The target is the large ribosomal subunit protein uL29 from an uncultured Thermomicrobiales bacterium: MNPADLRQMDDAALAEQLTQCHSRWRELRFDDAVGKLTNTSEIRKLRRTIAQVHTILTERRMAAAVAAGETLPRRRREARHAPVHQPRRKRVGSGRT

The starting design is an 83-residue minibinder: GAVKDLIKAVKKAMKKNKKAAAGDDDDIIEEAADRQEKTMEKYMKILEARAEKGNPDEAMAIIQELADLFNESLSNIAKDLND

Here is the predicted structure of the unmutated complex.
């Protein structure tokens, strides 16, 4: 699986990829522990995929954190919870300061 | 200023955490950490520029959040690869 394919996956699909990689790698580690000849190329591919998935997820979280700071839309003010039917918004001169 | 000091501290912490996660010779962890360092440095440069034009406290809070994400990511990678 190359990085471009992983980057097209959503977060849920990436989490599934992690689960599948861990399951397969657990089998290979068990084979190694009992003395079987280990497919080191497959182990290396699994380790790389795991690292790539974490990297992509982290990049997405970092981008979101930066975007949230950049696009701080005016949050709906808590004073606008419409808990009042008698709006005191007729106060002229409250200013736009 | 304070933003530059935080960026310096974060860069130092990233190098320390990369070495701790990768150990002496785990090139896969080191490669992932290097990629994430590049992303961190890109965003820290953007946030430093925003601090000069706006609110340095906001930029510092975001830089700290990014540093936390970096450390969490390397910890998760190291745990998953060394289980």
């Amino acid at each position: 699986m190359n990085p471009a394919d992983l980057r097209q996956m959503d977060d849920a699909a990436l989490a599934e990829q992690l689960t599948q990689c861990h399951s397969r790698w657990r089998e290979l580690r068990f084979d190694d522990a009992v003395g079987k000849l280990t497919n080191t190329s497959e182990i290396r591919k699994l380790r790389r995929t795991i690292a790539q998935v974490h990297t992509i997820l982290t990049e997405r979280r970092m981008a979101a954190a930066v975007a949230a700071g950049e696009t701080l839309p005016r949050r709906r003010r808590e004073a606008r919870h419409a808990p009042v039917h008698q709006p005191r918004r007729k106060r002229v001169g409250s200013g736009r300061t | 200023g304070a933003v530059k000091d935080l960026i310096k501290a974060v860069k130092k912490a990233m190098k320390k955490n990369k070495k701790a996660a990768a150990g002496d010779d785990d090139d896969i962890i080191e490669e992932a950490a290097d990629r994430q360092e590049k992303t961190m440095e890109k965003y820290m440069k953007i946030l430093e520029a925003r601090a000069e034009k706006g609110n340095p406290d906001e930029a510092m809070a975001i830089i700290q959040e990014l540093a936390d994400l970096f450390n969490e990511s390397l910890s998760n990678i190291a745990k998953d690869l060394n289980d």

The binder's second and third helices lie along a largely helical site. One end offers target Arg44, Arg47 and Arg48, the middle His54, Thr55 and Thr58, and the other end the nonpolar Met62 and Val66. All structures and outcomes here are computational predictions, and none comes from an assay. The starting design serves as the current lead until a mutant improves on it.

The first mutant changes Asp27 to Pro, Glu37 to Ala and Leu81 to Ile. Asp27 pairs with target Arg44, Glu37 has no lasting contact, and Leu81 rests on target Arg47 and Ile50. The set is predicted to be neutral. Ile81 keeps leucine's contacts, while the lost salt bridge appears dispensable or compensated.

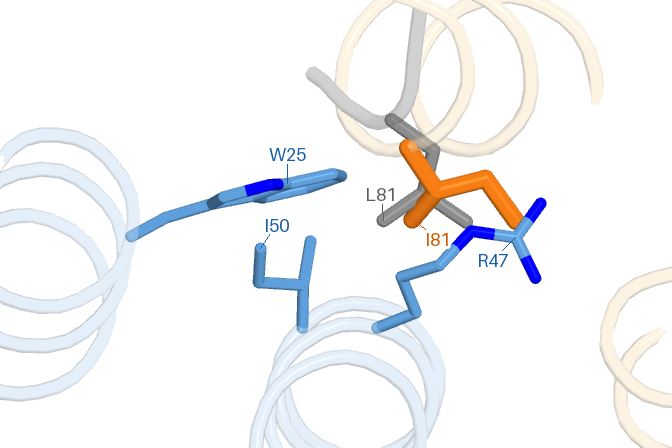
Leu81 to Ile near target Trp25, Arg47 and Ile50, with the old side chain gray, the new one orange and target residues blue. Only one of the repeated predictions is pictured each time, with dashes for its possible hydrogen bonds; the description keeps to bonds found in a majority of the models.

Next come Asn55 to Ser, in a loop off the interface, and Leu69 to Ile, against target Arg61 and Met62. Predicted affinity holds steady. Ile69 meets the same partners, plausibly because it is equally large and nonpolar.

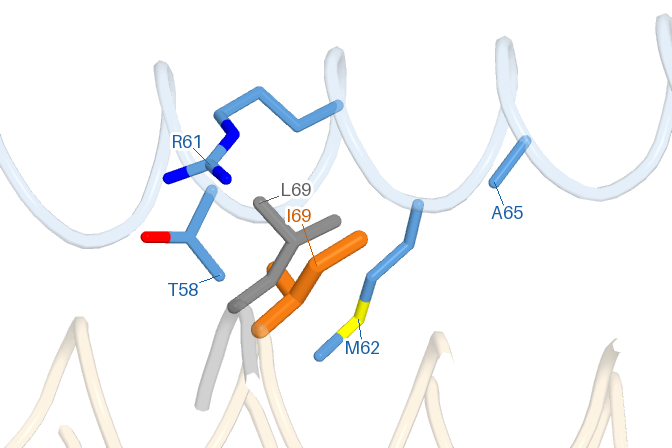
Leu69 to Ile near target Arg61 and Met62.

Another mutant combines Glu65 to Lys, Phe70 to Asn and Leu81 to Phe. Glu65 contacts target Ala65, Phe70 grazes target Met62, and Leu81 also hydrogen-bonds through its backbone to target Arg47. The mutations are predicted to be harmless. Lys65 and Asn70 make only faint contact. Phe81 loses the hydrogen bond but reaches target Trp25, perhaps an even trade.

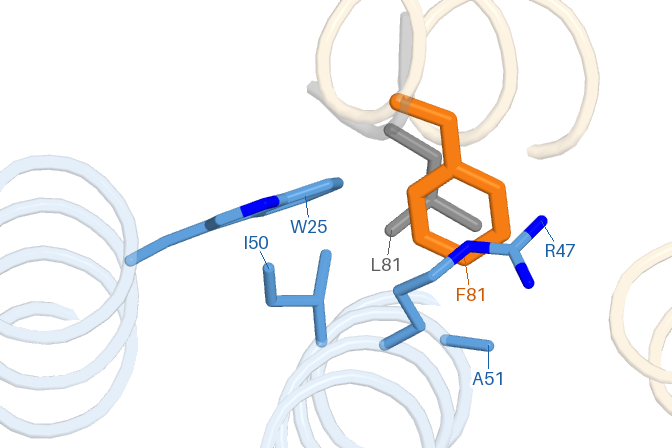
Leu81 to Phe near target Trp25, Arg47 and Ile50.

Met40 to Pro, Ile62 to Val and Glu65 to Leu alter residues that touch target Met62, Val66 and Gly69, and Ala65, respectively. Predicted affinity falls sharply, and no reliable bound structure emerges. Proline probably disrupts the second helix, although the three effects cannot be separated.

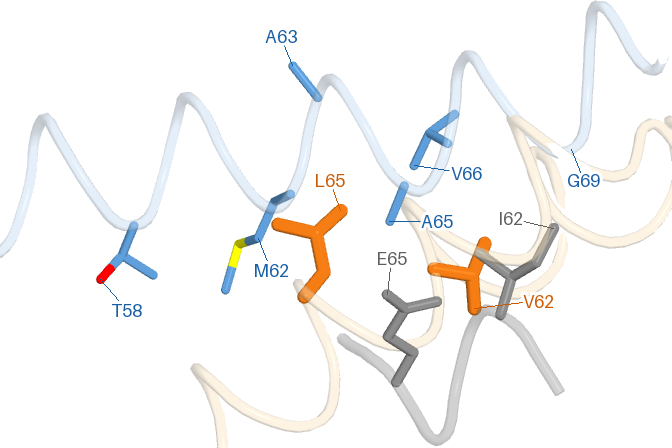
Ile62 to Val and Glu65 to Leu, overlaid on the earlier pose near target Ala65, Val66 and Gly69.

Ile28 lies against target Arg44, Arg47 and Arg48, Glu58 brushes target Gly69 and Leu72, and Asn76 brushes target His54. Changing Ile28 to Val, Glu58 to Arg and Asn76 to Glu is predicted to be neutral. Valine loses Arg44 and the other two remain peripheral, suggesting some tolerance at all three positions.

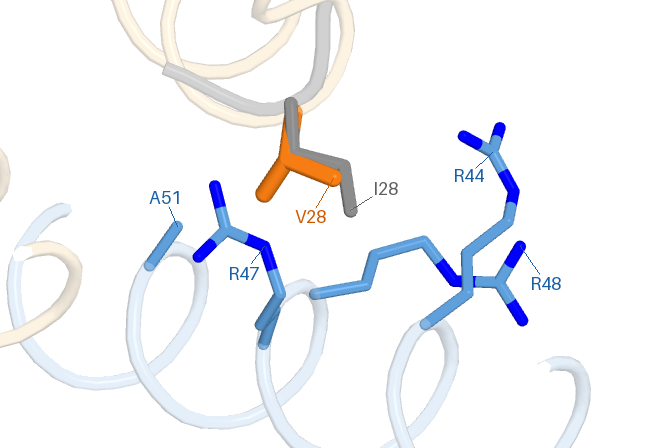
Ile28 to Val near target Arg44, Arg47 and Arg48.

Ile77 to Asn, against target Ala51 and His54, is paired with Leu81 to Trp, beside target Arg47 and Ile50. This is predicted to be deleterious. Asn77 keeps its neighbors, while Trp81 gains target Trp25 but loses Ile50 and the backbone hydrogen bond. A polar amide may suit position 77 poorly, or tryptophan may be too bulky.

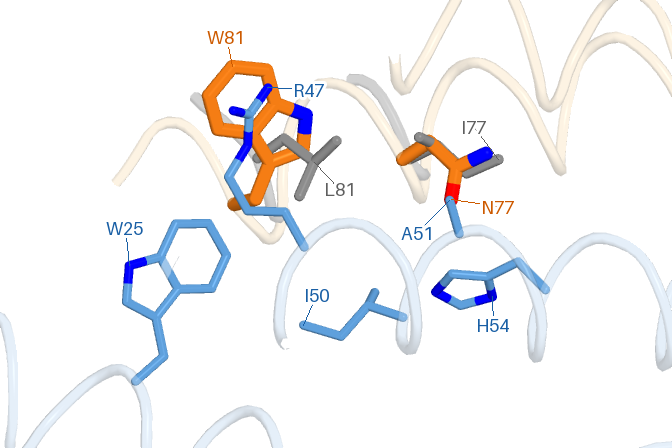
Ile77 to Asn and Leu81 to Trp near target Trp25, Arg47, Ala51 and His54, with the old binder overlaid on the new pose.

Glu31 to Phe and Gln36 to Ala replace a salt bridge partner of target Arg48 and a residue that hydrogen-bonds to target Thr55 and leans on Thr58. The pair is predicted to be strongly deleterious, leaving the binder's placement uncertain. Losing a charge pair and central packing together is a plausible cause.

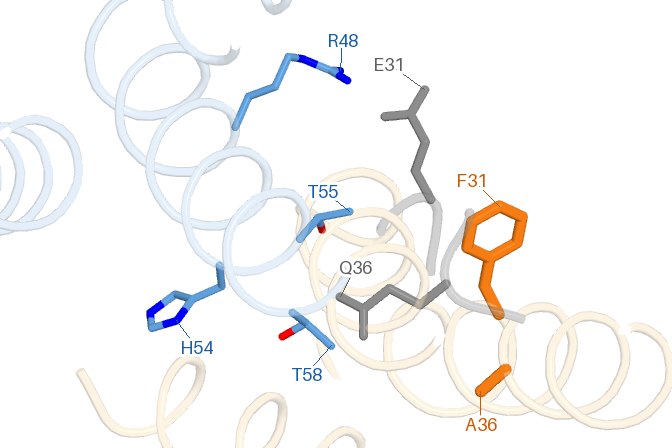
Glu31 to Phe and Gln36 to Ala, overlaid on the earlier pose near target Arg48, Thr55 and Thr58.

The next mutant carries Asp24 to Asn, Leu69 to Phe and Asn76 to Leu. Asp24 has no steady partner, Leu69 meets target Arg61 and Met62, and Asn76 skims target His54. Predicted affinity rises, and this becomes the current lead. Phe69 keeps both partners, Leu76 settles against His54, and binder Thr39 gains a hydrogen bond to target Glu59. Extra nonpolar burial may help, but no single mutation can be credited.

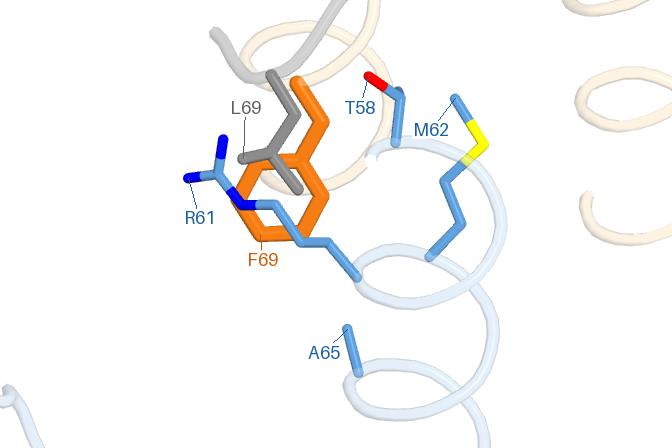
Leu69 to Phe near target Arg61 and Met62.

On this background, Ile28 to Val, at the target's three arginines, joins Phe70 to Met, which grazes target Thr58 and Met62. Predicted affinity is essentially unchanged. Val28 retains only Arg47 and Met70 stays marginal, while new contacts from binder Leu81 may compensate.

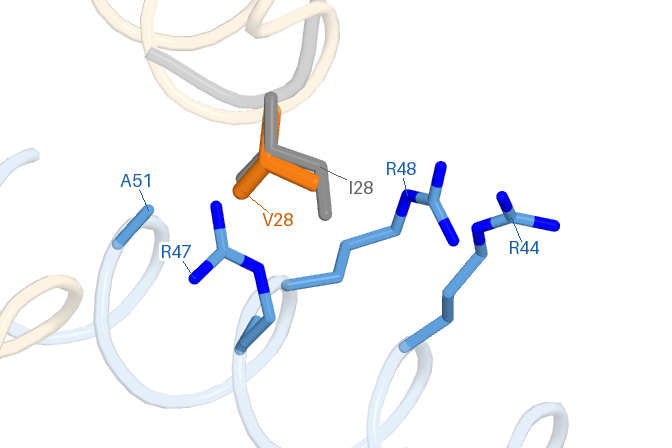
Ile28 to Val near target Arg44, Arg47 and Arg48.

Asn17 to Ala changes a first-helix residue with no target partner, and Asp83 to Gln changes one with a backbone hydrogen bond to target Arg29. The pair is predicted to be beneficial and joins the current lead. Gln83 only skims Arg29, so contacts do not explain the gain. Alanine may stabilize the helix.

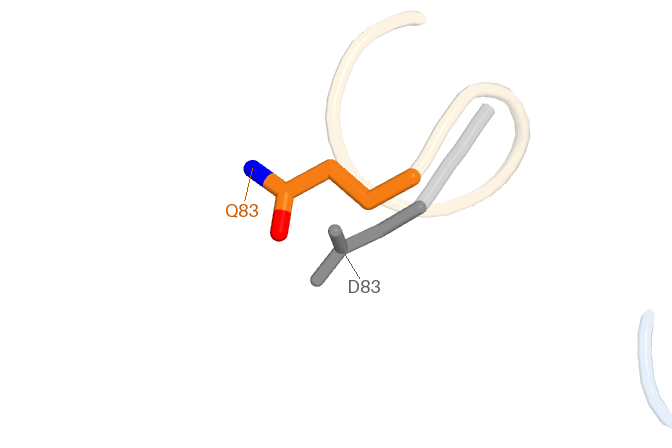
Asp83 to Gln, with the old binder overlaid on the new pose.

Ala20 to Glu and Ile29 to Trp, both without steady target contacts, accompany Gln36 to Met, at the hydrogen bond to target Thr55. Predicted affinity falls. Met36 loses that bond but still covers target Thr55 and Thr58, and the others remain off the interface, leaving the cause unclear.

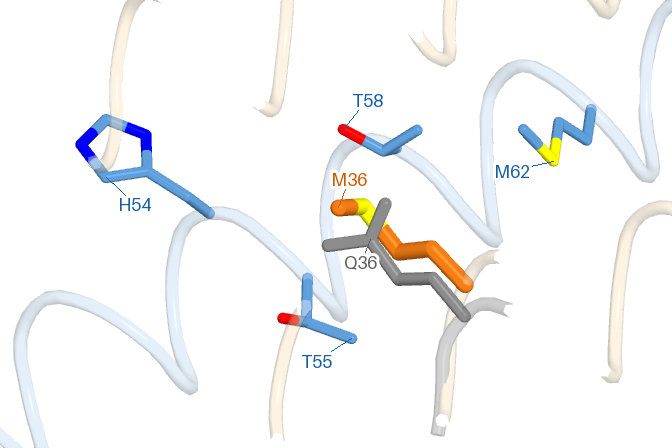
Gln36 to Met near target Thr55 and Thr58.

Lys12 to Arg, off the interface, is combined with Phe69 to Ile, on target Arg61 and Met62, and Ile77 to Leu, on target Ala51 and His54. These are predicted to be harmless. Both nonpolar replacements keep their partners, suggesting that exact shape matters little here.

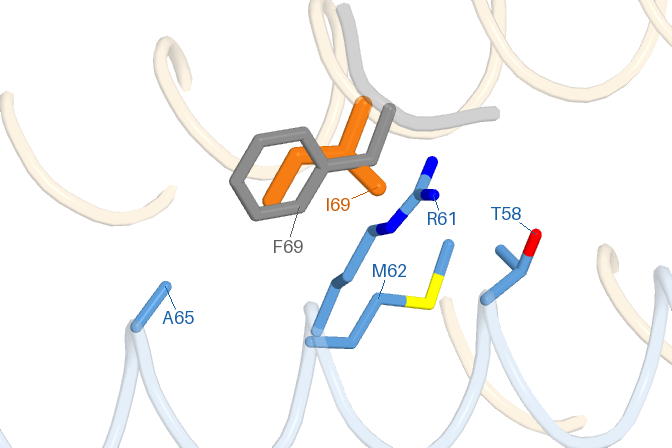
Phe69 to Ile near target Arg61 and Met62.

Ile28 to Val returns with Thr39 to Lys and Phe70 to Trp. The old residues respectively contact the target arginines, hydrogen-bond to target Glu59, and graze target Thr58 and Met62. The mutant is predicted to be harmful. Val28 keeps only Arg47, Lys39 scarcely reaches Glu59, and Trp70 presses on Met62. Since Val28 is tolerated elsewhere, the larger residues at 39 and 70 are likelier causes.

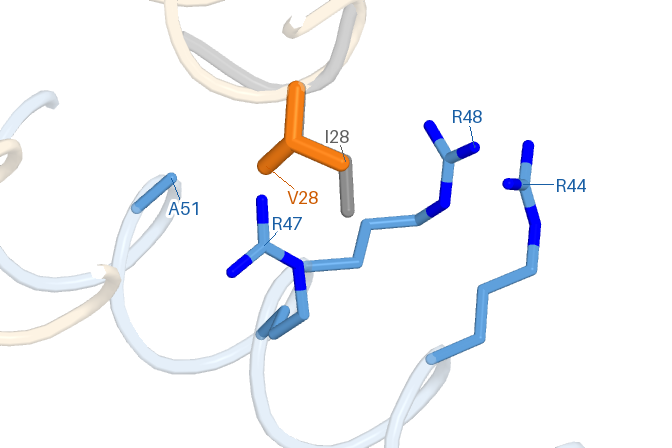
Ile28 to Val near target Arg44, Arg47 and Arg48.

Gln36 to Met, at target Thr55 and Thr58, is now paired with Phe69 to Ile, at target Arg61 and Met62. The result is predicted to be neutral. Ile69 keeps its partners and Met36 touches only Thr58, so glutamine's hydrogen bond appears nonessential.

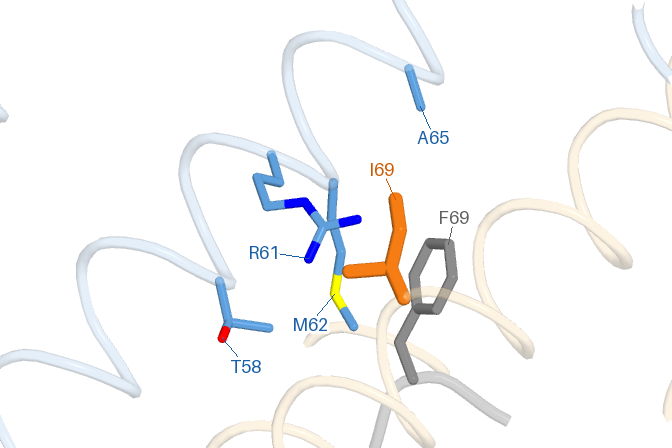
Phe69 to Ile near target Arg61 and Met62.

Lys12 to Arg, away from the target, and Phe69 to Ile, against target Arg61 and Met62, are then tested as a pair. Predicted affinity stays level. Ile69 holds both contacts. Binder Thr39 and Arg50 lose their hydrogen bonds, perhaps offset by new packing from binder Glu65 and Phe70.

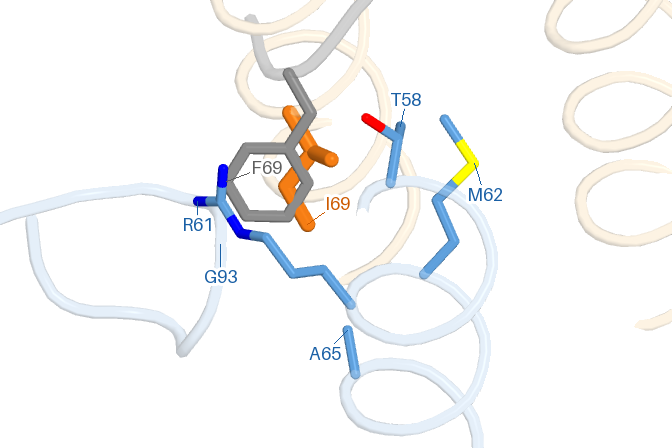
Phe69 to Ile near target Arg61, Met62 and Ala65.

Ala20 to Glu, also without a target partner, accompanies the same Phe69 to Ile mutation. This is predicted to be harmless, and contacts shift as in the preceding mutant. With Glu20 and Met36 each tolerated, their earlier loss alongside Trp29 probably reflects the tryptophan or the combination.

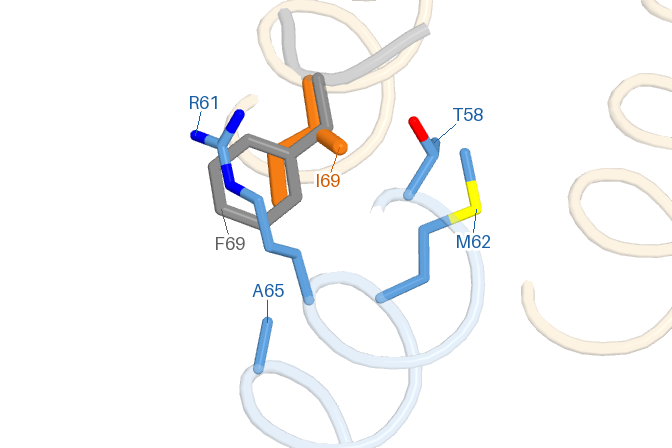
Phe69 to Ile near target Thr58, Arg61 and Met62.

Glu65 to Tyr changes a residue that brushes target Ala65, and Ser73 to Leu changes one that hydrogen-bonds to target Thr58. Predicted affinity falls. Tyr65 makes no lasting contact. Leu73 touches target His54, Thr55 and Thr58 but cannot form serine's bond, and binder Gln36 loses its hold on Thr55. Leucine may crowd this polar center.

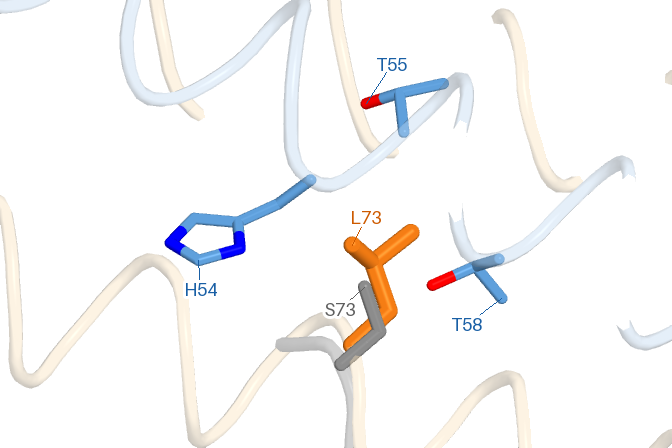
Ser73 to Leu near target His54, Thr55 and Thr58.

The best design carries Asn17 to Ala, Asp24 to Asn, Leu69 to Phe, Asn76 to Leu and Asp83 to Gln. It is predicted to bind far better than the start, with a confidently modelled interface: GAVKDLIKAVKKAMKKAKKAAAGNDDDIIEEAADRQEKTMEKYMKILEARAEKGNPDEAMAIIQELADFFNESLSLIAKDLNQ

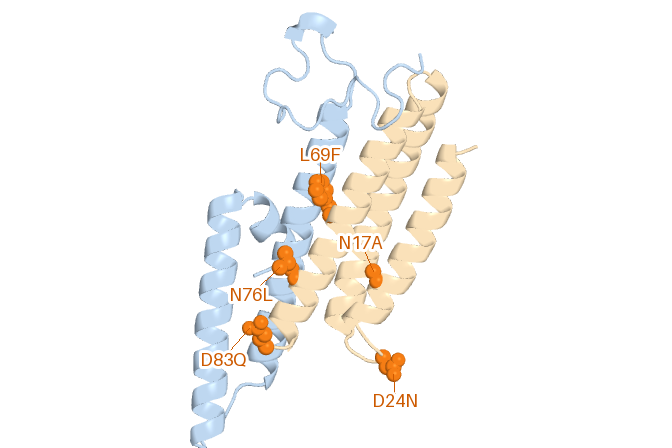
The whole complex, with the target pale blue, the binder pale orange and side chains that differ from the start as orange spheres.

The predictions favor acidic binder residues facing the target's arginines: Asp26 at Arg47, Glu31 at Arg48, Glu72 at Arg61 and, less critically, Asp27 at Arg44. In the middle, they favor a small polar Ser73 and a long side chain at 36, Gln or Met, against target Thr58. Binder Asp80 hydrogen-bonds to target His22 and His54, though it is never varied.

Nonpolar packing carries the rest. Binder Met40, Tyr43, Ile62, Leu66 and Phe69 cover target Met62 and Val66, with Ile also accepted at 69. Position 28 takes Ile or Val, 77 takes Ile or Leu, and 81 takes Leu, Ile or Phe. On evidence drawn from combined mutations, the predictions caution against proline at 40, removing Glu31 while shortening Gln36, bulk at 73, asparagine at 77, lysine at 39, and tryptophan at 29, 70 or 81.